User: The target is a bacterial glucose-6-phosphate isomerase: MQIKTVRTKEELASVLLSPEEKGPDFAYWVFSGVSQGGQWENMTVLTPGTYGQEFVKTFGHYHNDPHEETYRVVSGKGILLLQKKHFEEGSWTPNKVDRFIIVSILPGDETLITQEWGHSLSNVGNEPLITLDNWTHGHTPADYEEIEELHGMAFYLVKKDGTADIDPNPNYTDHPTPEFMTAAEFAKITKQSI
The starting binder is a nanobody: QVQLQESGGGLVQPGGSLRLSCAASGFTVSRYAMGWFRQAPGKEREFVAASNSRLGSTNYADSVKGRFTISTDNAKNTVYLQMNSLNSGDTAVYYCAAGSILIKTLERLAYYDYWGQGTQVTVSS

The predicted pose of the binder on its target:
């Protein structure tokens, strides 16, 4: 098991709602090689807290590789944000999304993410959020480029009056009405697409 | 600072009705998932009913469907559980709970961060 990624606040700044606001110096760690020939490859540990009003989150990305990815929650409370690619005449249009899905996740929950879904994980609890995934196909800067250019996902997940809420990201031209699903319901959608 | 205070419990005959109240302070009930759970002696705490006004969802345990109704009064910042057609299986301590995250699946205890002290409901012959 080795550290694959360490994301500081500075490294996350380009996708934050309010990068100038106070918050944890370290947003999250990703460890690789976490199981010996088992199902799981990576472990992600997200710090609890906020940057201003926005919950600590992963950078967000799409996979250029067409393989599916399974997520499992080990500990903590999280929200997985998912956005479906929009295509115009066969070309991906990154500043538009066809669907935006919000999945609340607890320990033991599993879900399945396919290539058409950009995704970001937020820690909405008071303890570290710990997840496992089975992704073995690597990431390149291209996997992050569109979300970085748009300064995040189509919505930011914010803490407002003690609870989670969403604010639209103005760098997207359309904001579909968010849908709320369980991990199992989302996995059913993605299983049908493969 | 968040507080939940249940009231309205008591002794009732089989077939009777009670309305439980849960007064909330330190937060606005319309922004939270609000739930009712119960615990009979020697049993684990179990789901009864919940609602999430922001998501438009309402859920009931199978054992109470058609008999119990969860509702809210936003002006009083209060959640109610109307319990009709009570039977001995409904005897328990009833707890109000609030969850501060966006949840659609309302029956899991782990989504609720705040709990009241409970109110006793006894259905006796």
């Amino acid at each position: 098991m080795q550290i694959k990624t360490v994301r500081t606040k500075e490294e996350l700044a380009s996708v934050l709602l309010s990068p100038e606001e106070k918050g944890p110096d370290f947003a999250y760690w990703v460890f690789s090689g976490v199981s010996q020939g088992g199902q799981w490859e990576n472990m992600t540990v997200l710090t609890p807290g906020t940057y201003g009003q926005e919950f600590v989150k992963t950078f967000g990305h799409y996979h250029n590789d067409p393989h599916e990815e399974t997520y499992r929650v080990v500990s903590g409370k999280g929200i997985l944000l998912l956005q479906k690619k929009h295509f115009e005449e066969g070309s991906w249009t990154p500043n538009k999304v066809d669907r935006f899905i919000i999945v609340s996740i607890l320990p033991g929950d599993e879900t399945l993410i396919t290539q058409e879904w950009g995704h970001s994980l937020s820690n909405v609890g008071n303890e570290p959020l710990i997840t496992l995934d089975n992704w073995t196909h690597g990431h390149t800067p291209a996997d992050y480029e569109e979300i970085e250019e748009l300064h995040g996902m189509a919505f930011y997940l914010v803490k407002k009056d003690g609870t989670a809420d969403i604010d639209p990201n103005p760098n997207y031209t359309d904001h579909p009405t968010p849908e709320f699903m369980t991990a199992a319901e989302f996995a059913k959608i993605t299983k049908q697409s493969i | 600072q968040v507080q939940l205070q249940e009231s309205g419990g008591g002794l009732v005959q089989p077939g009777g009705s009670l309305r439980l109240s849960c007064a909330a302070s330190g937060f606005t009930v319309s922004r939270y998932a609000m739930g009712w759970f119960r615990q009979a002696p020697g049993k684990e705490r179990e789901f009864v009913a919940a609602s999430n006004s922001r998501l438009g969802s309402t859920n009931y345990a199978d054992s109470v469907k058609g008999r119990f109704t969860i509702s809210t009064d936003n002006a009083k910042n209060t959640v109610y559980l109307q319990m009709n057609s009570l039977n001995s299986g409904d005897t328990a301590v009833y707890y109000c709970a609030a969850g501060s995250i966006l949840i659609k699946t309302l029956e899991r205890l782990a989504y609720y961060d705040y709990w009241g002290q409970g109110t006793q409901v006894t259905v006796s012959s």
Where do they meet?

Advisor: The site spans target strand residues, including I79, S104, D109, T163 to D165 and F180, and loop residues such as K77, L106 and D161. The binder reaches it with CDR1 (R31, Y32), CDR2 (R54, L55) and CDR3 (notably L102, R108, Y111 and D113). Numbering runs sequentially along each chain, without an antibody scheme. Every structure and outcome here is computed, and no binding has been measured.

User: Taking that binder as the baseline, what does T105->E in CDR3 do?

Advisor: It ranks better and becomes the baseline. The threonine only grazes target T182, while the longer glutamate rests against it, despite lying near the like charge of target D109. Binder K104 also gains contact with target M181, though R31 and R54 lose hydrogen bonds to the target backbone. The closer fit may outweigh those costs.

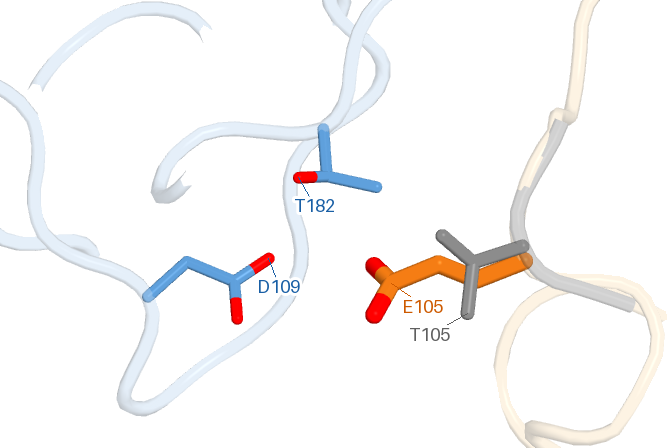
T105->E near target D109 and T182, with the old side chain gray, the new one orange and target residues blue. These views use one predicted model apiece and draw its polar contacts as dashes; only those that persist from model to model count as bonds in the text.

User: What about K104->V, next door?

Advisor: It is predicted to be tolerated, ranking about level, so the baseline stays. Valine keeps the lysine's contact with target F180 and M181 but gives up a hydrogen bond to the F180 backbone and a salt bridge with target E185. Those polar links appear dispensable.

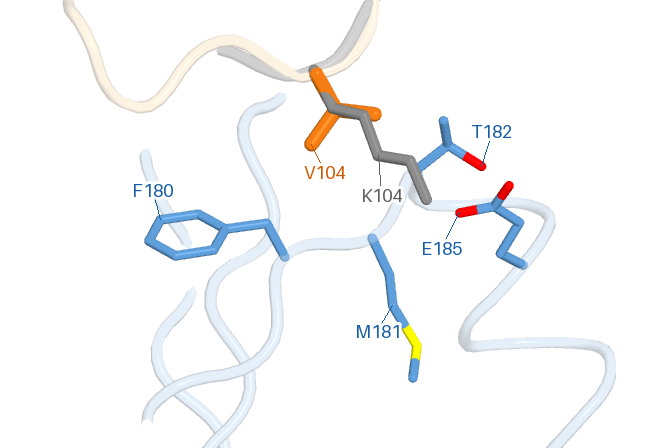
K104->V with target F180, M181, T182 and E185.

User: And G99->N with R108->F, both in CDR3?

Advisor: The variant ranks far worse and has no reliably predicted placement. In the baseline, R108 lies against target L106 and pairs with target D109, a salt bridge phenylalanine cannot form. G99 only brushes target T163, but a side chain there could crowd the loop. Either change could be responsible.

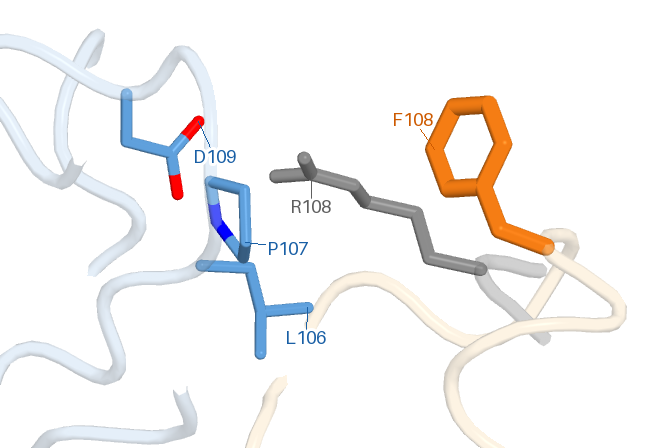
R108->F with target L106, P107 and D109.

User: How do R31->W in CDR1 and R54->Y in CDR2 fare?

Advisor: Together they are predicted to be very damaging, and the binder's position becomes uncertain. R31 forms salt bridges with target D161 and D165, and R54 with D165. Neutral aromatic rings cannot supply that charge pairing, a plausible cause, though the arginines' separate roles are unresolved.

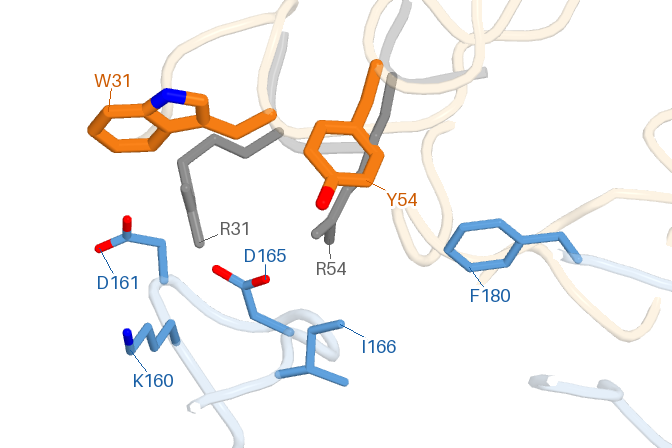
R31->W and R54->Y near target K160, D161 and D165.

User: What happens with I103->T and A110->G in CDR3?

Advisor: This pair ranks better, and both changes enter the baseline. Position 103 skims target S104 before and after. Glycine keeps the alanine's backbone hydrogen bond to target K77 but loses its contact with L106, and binder K104 loses its links to target F180 and M181. These contacts do not explain the gain.

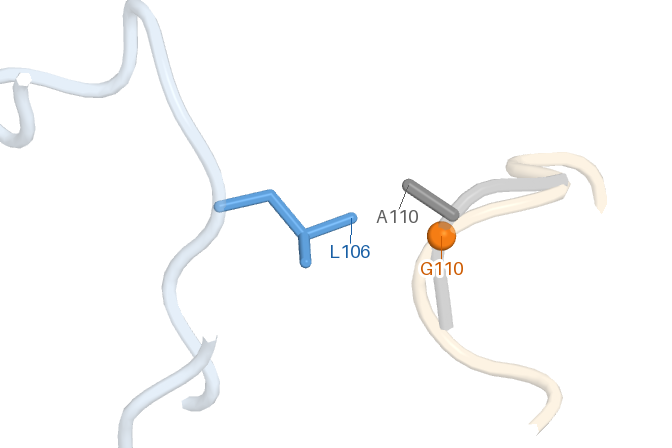
A110->G beside target L106.

User: What does I101->G do in the same loop?

Advisor: The ranking is about unchanged, and the baseline keeps I101. The isoleucine makes only glancing contact with target T163 and A164, and glycine still brushes T163. This side chain seems to contribute little.

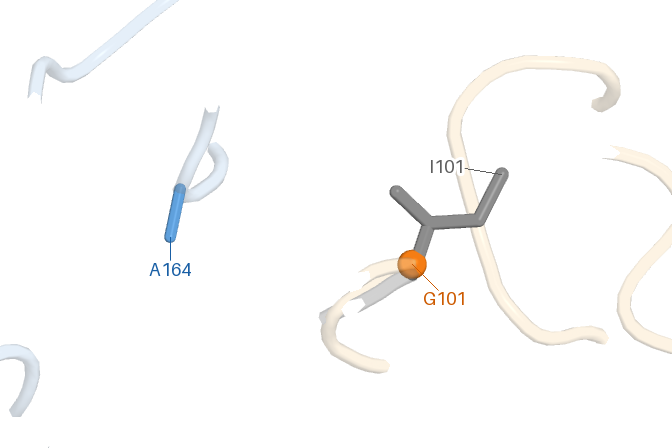
I101->G beside target A164.

User: And L102->I together with T103->N?

Advisor: That variant ranks far worse. L102 nestles against target I79, A164, D165 and F180, and its backbone hydrogen-bonds to target S104. Isoleucine, which branches closer to the backbone, keeps only A164 and F180. N103 presses against target S104, while binder Y111 loses its hydrogen bond there. Poorer shape at 102, crowding at 103, or both could explain the drop.

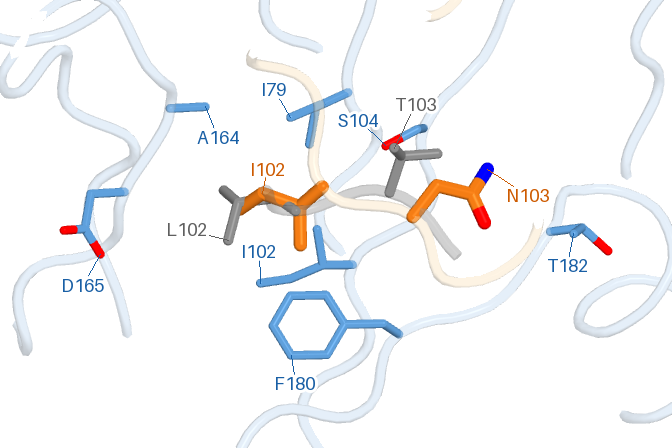
L102->I and T103->N with target I79, S104, A164, D165 and F180.

User: Back in CDR1, what about Y32->N?

Advisor: It is predicted to be damaging. The tyrosine lies against target T163 and hydrogen-bonds to the backbone of target D161 and G162. Asparagine bonds to T163 instead, and binder T28 and R31 each lose a contact with D161. The shorter side chain seems unable to hold CDR1 against this loop as well.

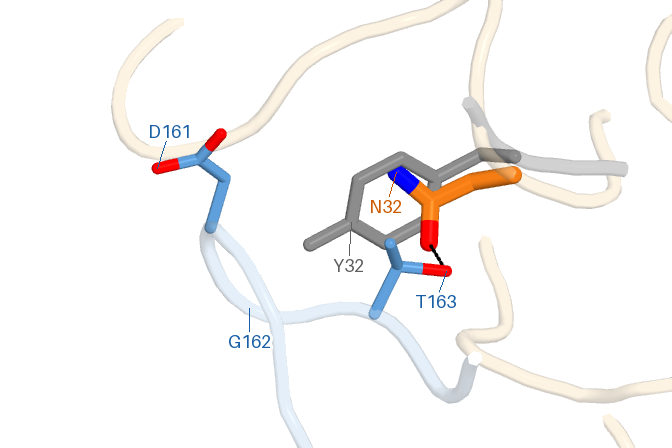
Y32->N with target D161, G162 and T163.

User: How about Y32->F with Y112->H in CDR3?

Advisor: The pair ranks far worse, with no dependable model of the complex. Phenylalanine retains the ring but lacks the hydroxyl available for bonding to the target backbone at D161 and G162. Y112 has only marginal contact with target K77, yet it may support CDR3, so the hydroxyl cannot take all the blame.

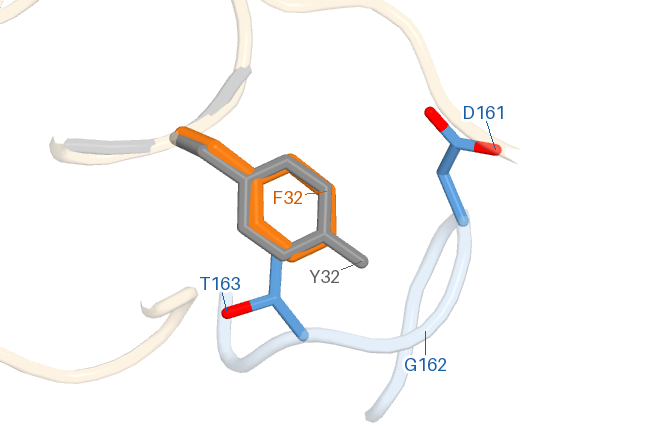
Y32->F laid onto the baseline's pose, with target D161, G162 and T163.

User: What comes of F27->Y in CDR1 and Y111->A in CDR3?

Advisor: They are predicted to be highly damaging. Y111 covers target S104 and L106 and hydrogen-bonds to the S104 backbone, whereas alanine merely grazes target K77 and L106. Position 27 goes from faint contact with target D161 to none that persists. Losing the ring at 111 is the likelier cause, though it is not isolated.

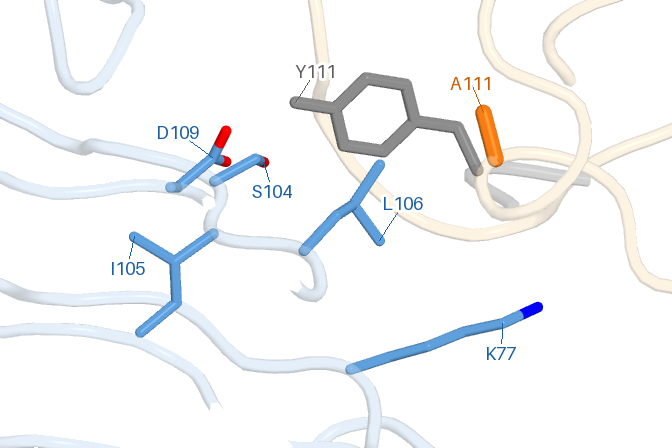
Y111->A with target K77, S104, I105 and L106.

User: And T103->D on its own?

Advisor: It ranks far worse. Aspartate sits more tightly against target S104 than threonine does, while binder Y111 loses its hydrogen bond to S104, G110 its bond to target K77, and T28 its bond to target D161. Asparagine here also came with closer S104 contact and a lost Y111 bond, so side chains of this shape may unsettle CDR3.

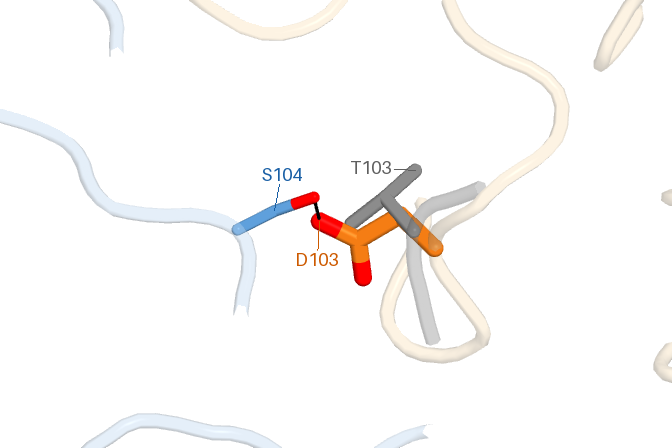
T103->D beside target S104.

User: What if Y32->A is combined with L102->I?

Advisor: The combination ranks worse. Alanine loses the tyrosine's hydrogen bonds to target D161 and G162 and scarcely reaches T163. Binder I102 keeps the backbone bond to target S104 but again loses target I79 and D165. New contacts from binder S100 and I101 apparently do not compensate.

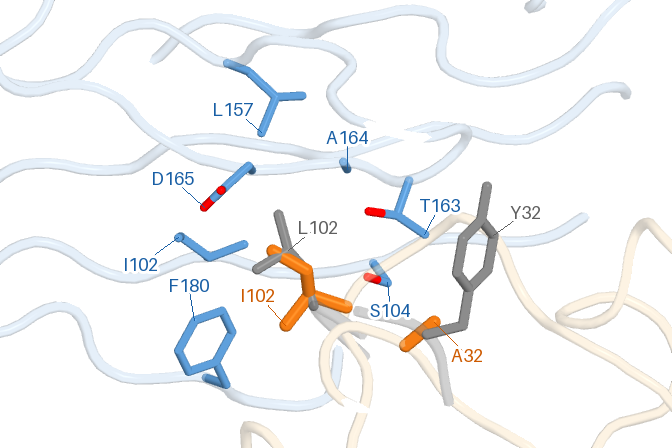
Y32->A and L102->I with target S104, T163, A164, D165 and F180.

User: How does K104->V do alongside Y111->F?

Advisor: The pair is predicted to be advantageous and joins the baseline. Binder V104 trades the salt bridge with target E185 for contact with F180, M181 and T182. F111 gives up the hydrogen bond to target S104 but lies across S104, I105 and L106. Broader nonpolar contact may outweigh the lost polar links. K104->V alone was level on an earlier baseline, which does not settle how the credit divides here.

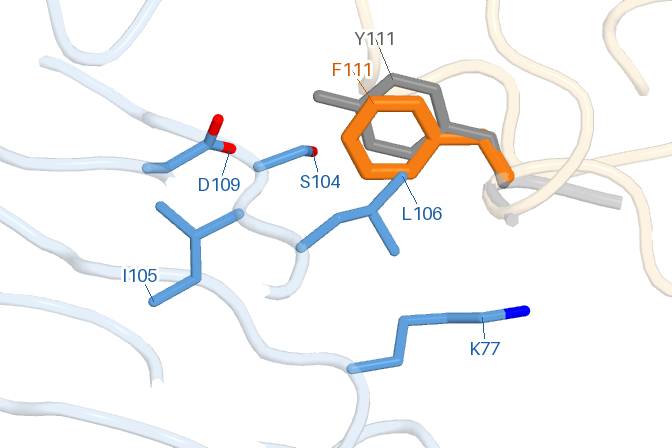
Y111->F with target S104, I105 and L106.

User: What about Y32->L with L55->W in CDR2?

Advisor: This variant ranks worse. Leucine keeps the contact with target T163 but cannot replace the tyrosine's hydrogen bond to the D161 backbone. Tryptophan meets target F180 as L55 does, gaining no new partner for its bulk. The lost bond is a plausible cause, although either change may contribute.

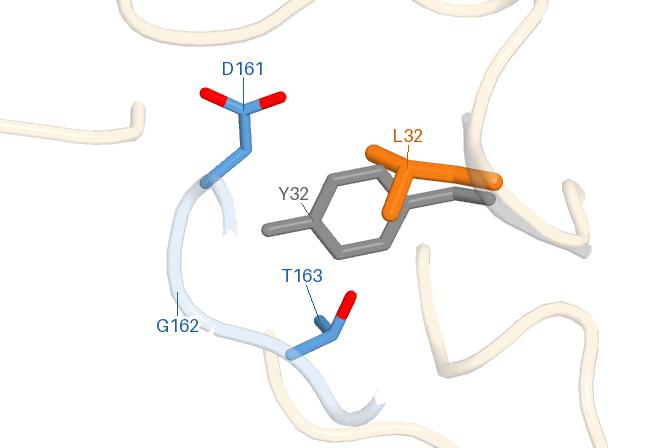
Y32->L with target D161, G162 and T163.

User: And G99->D with V104->T?

Advisor: They are predicted to be damaging. Threonine resembles valine in shape but is more polar, and it loses target F180 and M181, retaining only a trace of contact with T182. D99 finds no consistent partner, where glycine grazed target T163. Binder L102 also slips from target I79 and D165, so one or both changes may displace CDR3.

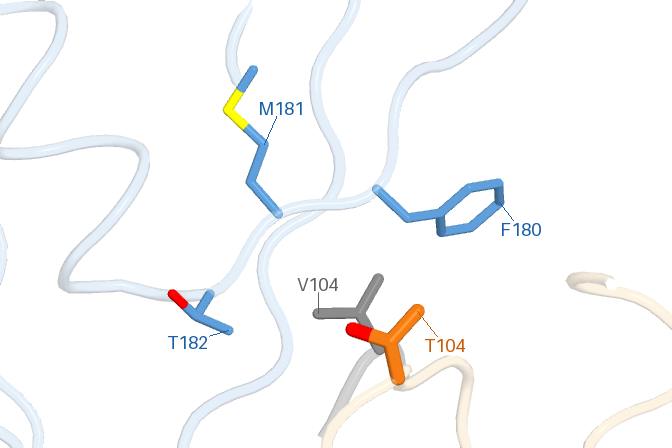
V104->T with target F180, M181 and T182.

User: What do L102->I and F111->Y do together?

Advisor: They rank worse. Tyrosine restores the hydrogen bond to target S104 but loses target I105. Binder I102 also bonds to S104 through its backbone, while losing target I79 and D165. The extra hydrogen bonds seem a poor exchange for close side-chain fit.

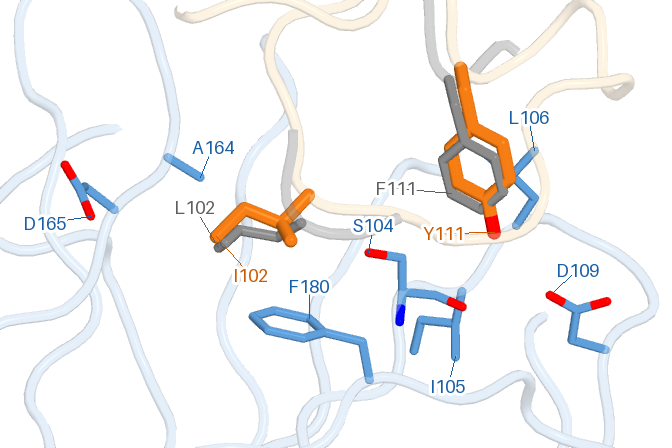
L102->I and F111->Y with target S104, I105, L106, A164, D165 and F180.

User: And R54->D with L102->I?

Advisor: The result ranks far worse. R54 pairs with target D165, whereas aspartate has no lasting contact and would be expected to repel that residue. Binder I102 bonds to target S104 but keeps only F180 of the leucine's side-chain partners. The charge reversal probably adds to the poorer fit, though neither change is isolated.

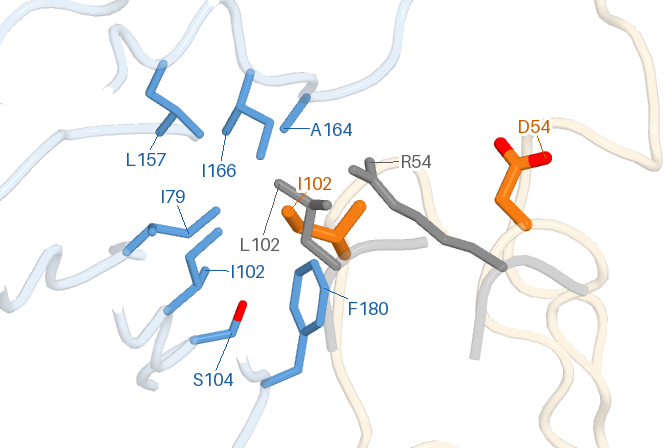
R54->D and L102->I with target I79, S104, A164 and F180.

User: Which design comes out best overall?

Advisor: The baseline carrying I103->T, K104->V, T105->E, A110->G and Y111->F. It ranks far better than the start, and its interface is predicted with confidence.
Its sequence is: QVQLQESGGGLVQPGGSLRLSCAASGFTVSRYAMGWFRQAPGKEREFVAASNSRLGSTNYADSVKGRFTISTDNAKNTVYLQMNSLNSGDTAVYYCAAGSILTVELERLGFYDYWGQGTQVTVSS

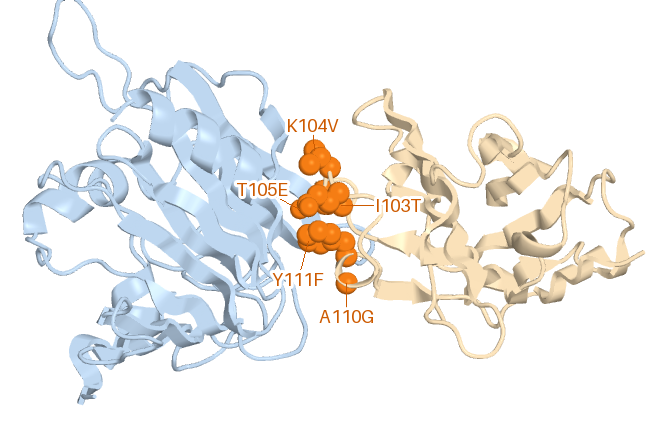
The whole final complex, with the target pale blue, the binder pale orange and side chains that differ from the start as orange spheres.

User: So what does this target want from a binder?

Advisor: The predictions favor a close-fitting, largely nonpolar CDR3 flanked by complementary charges. Binder L102 fits among target I79, A164, D165 and F180, with L55 also meeting F180. A small hydrophobic V104 suits target F180 to T182, E105 reaches T182, and an aromatic F111 covers target S104 to L106. In CDR1, Y32 offers both a ring for target T163 and a hydrogen bond to the D161 backbone.

Around that core, the favored design sets binder R31, R54 and R108 against target D161, D165 and D109 respectively, while binder D113 and the G110 backbone engage target K77. The side chain at binder position 101 appears dispensable.

The clearest changes to avoid are T103->D and Y32->N, each predicted to be damaging alone. On evidence from paired changes, the predictions also disfavor other replacements of Y32, isoleucine at 102, asparagine at 103, threonine at 104, alanine at 111, adding a side chain at G99, and removing the interface arginines' positive charge.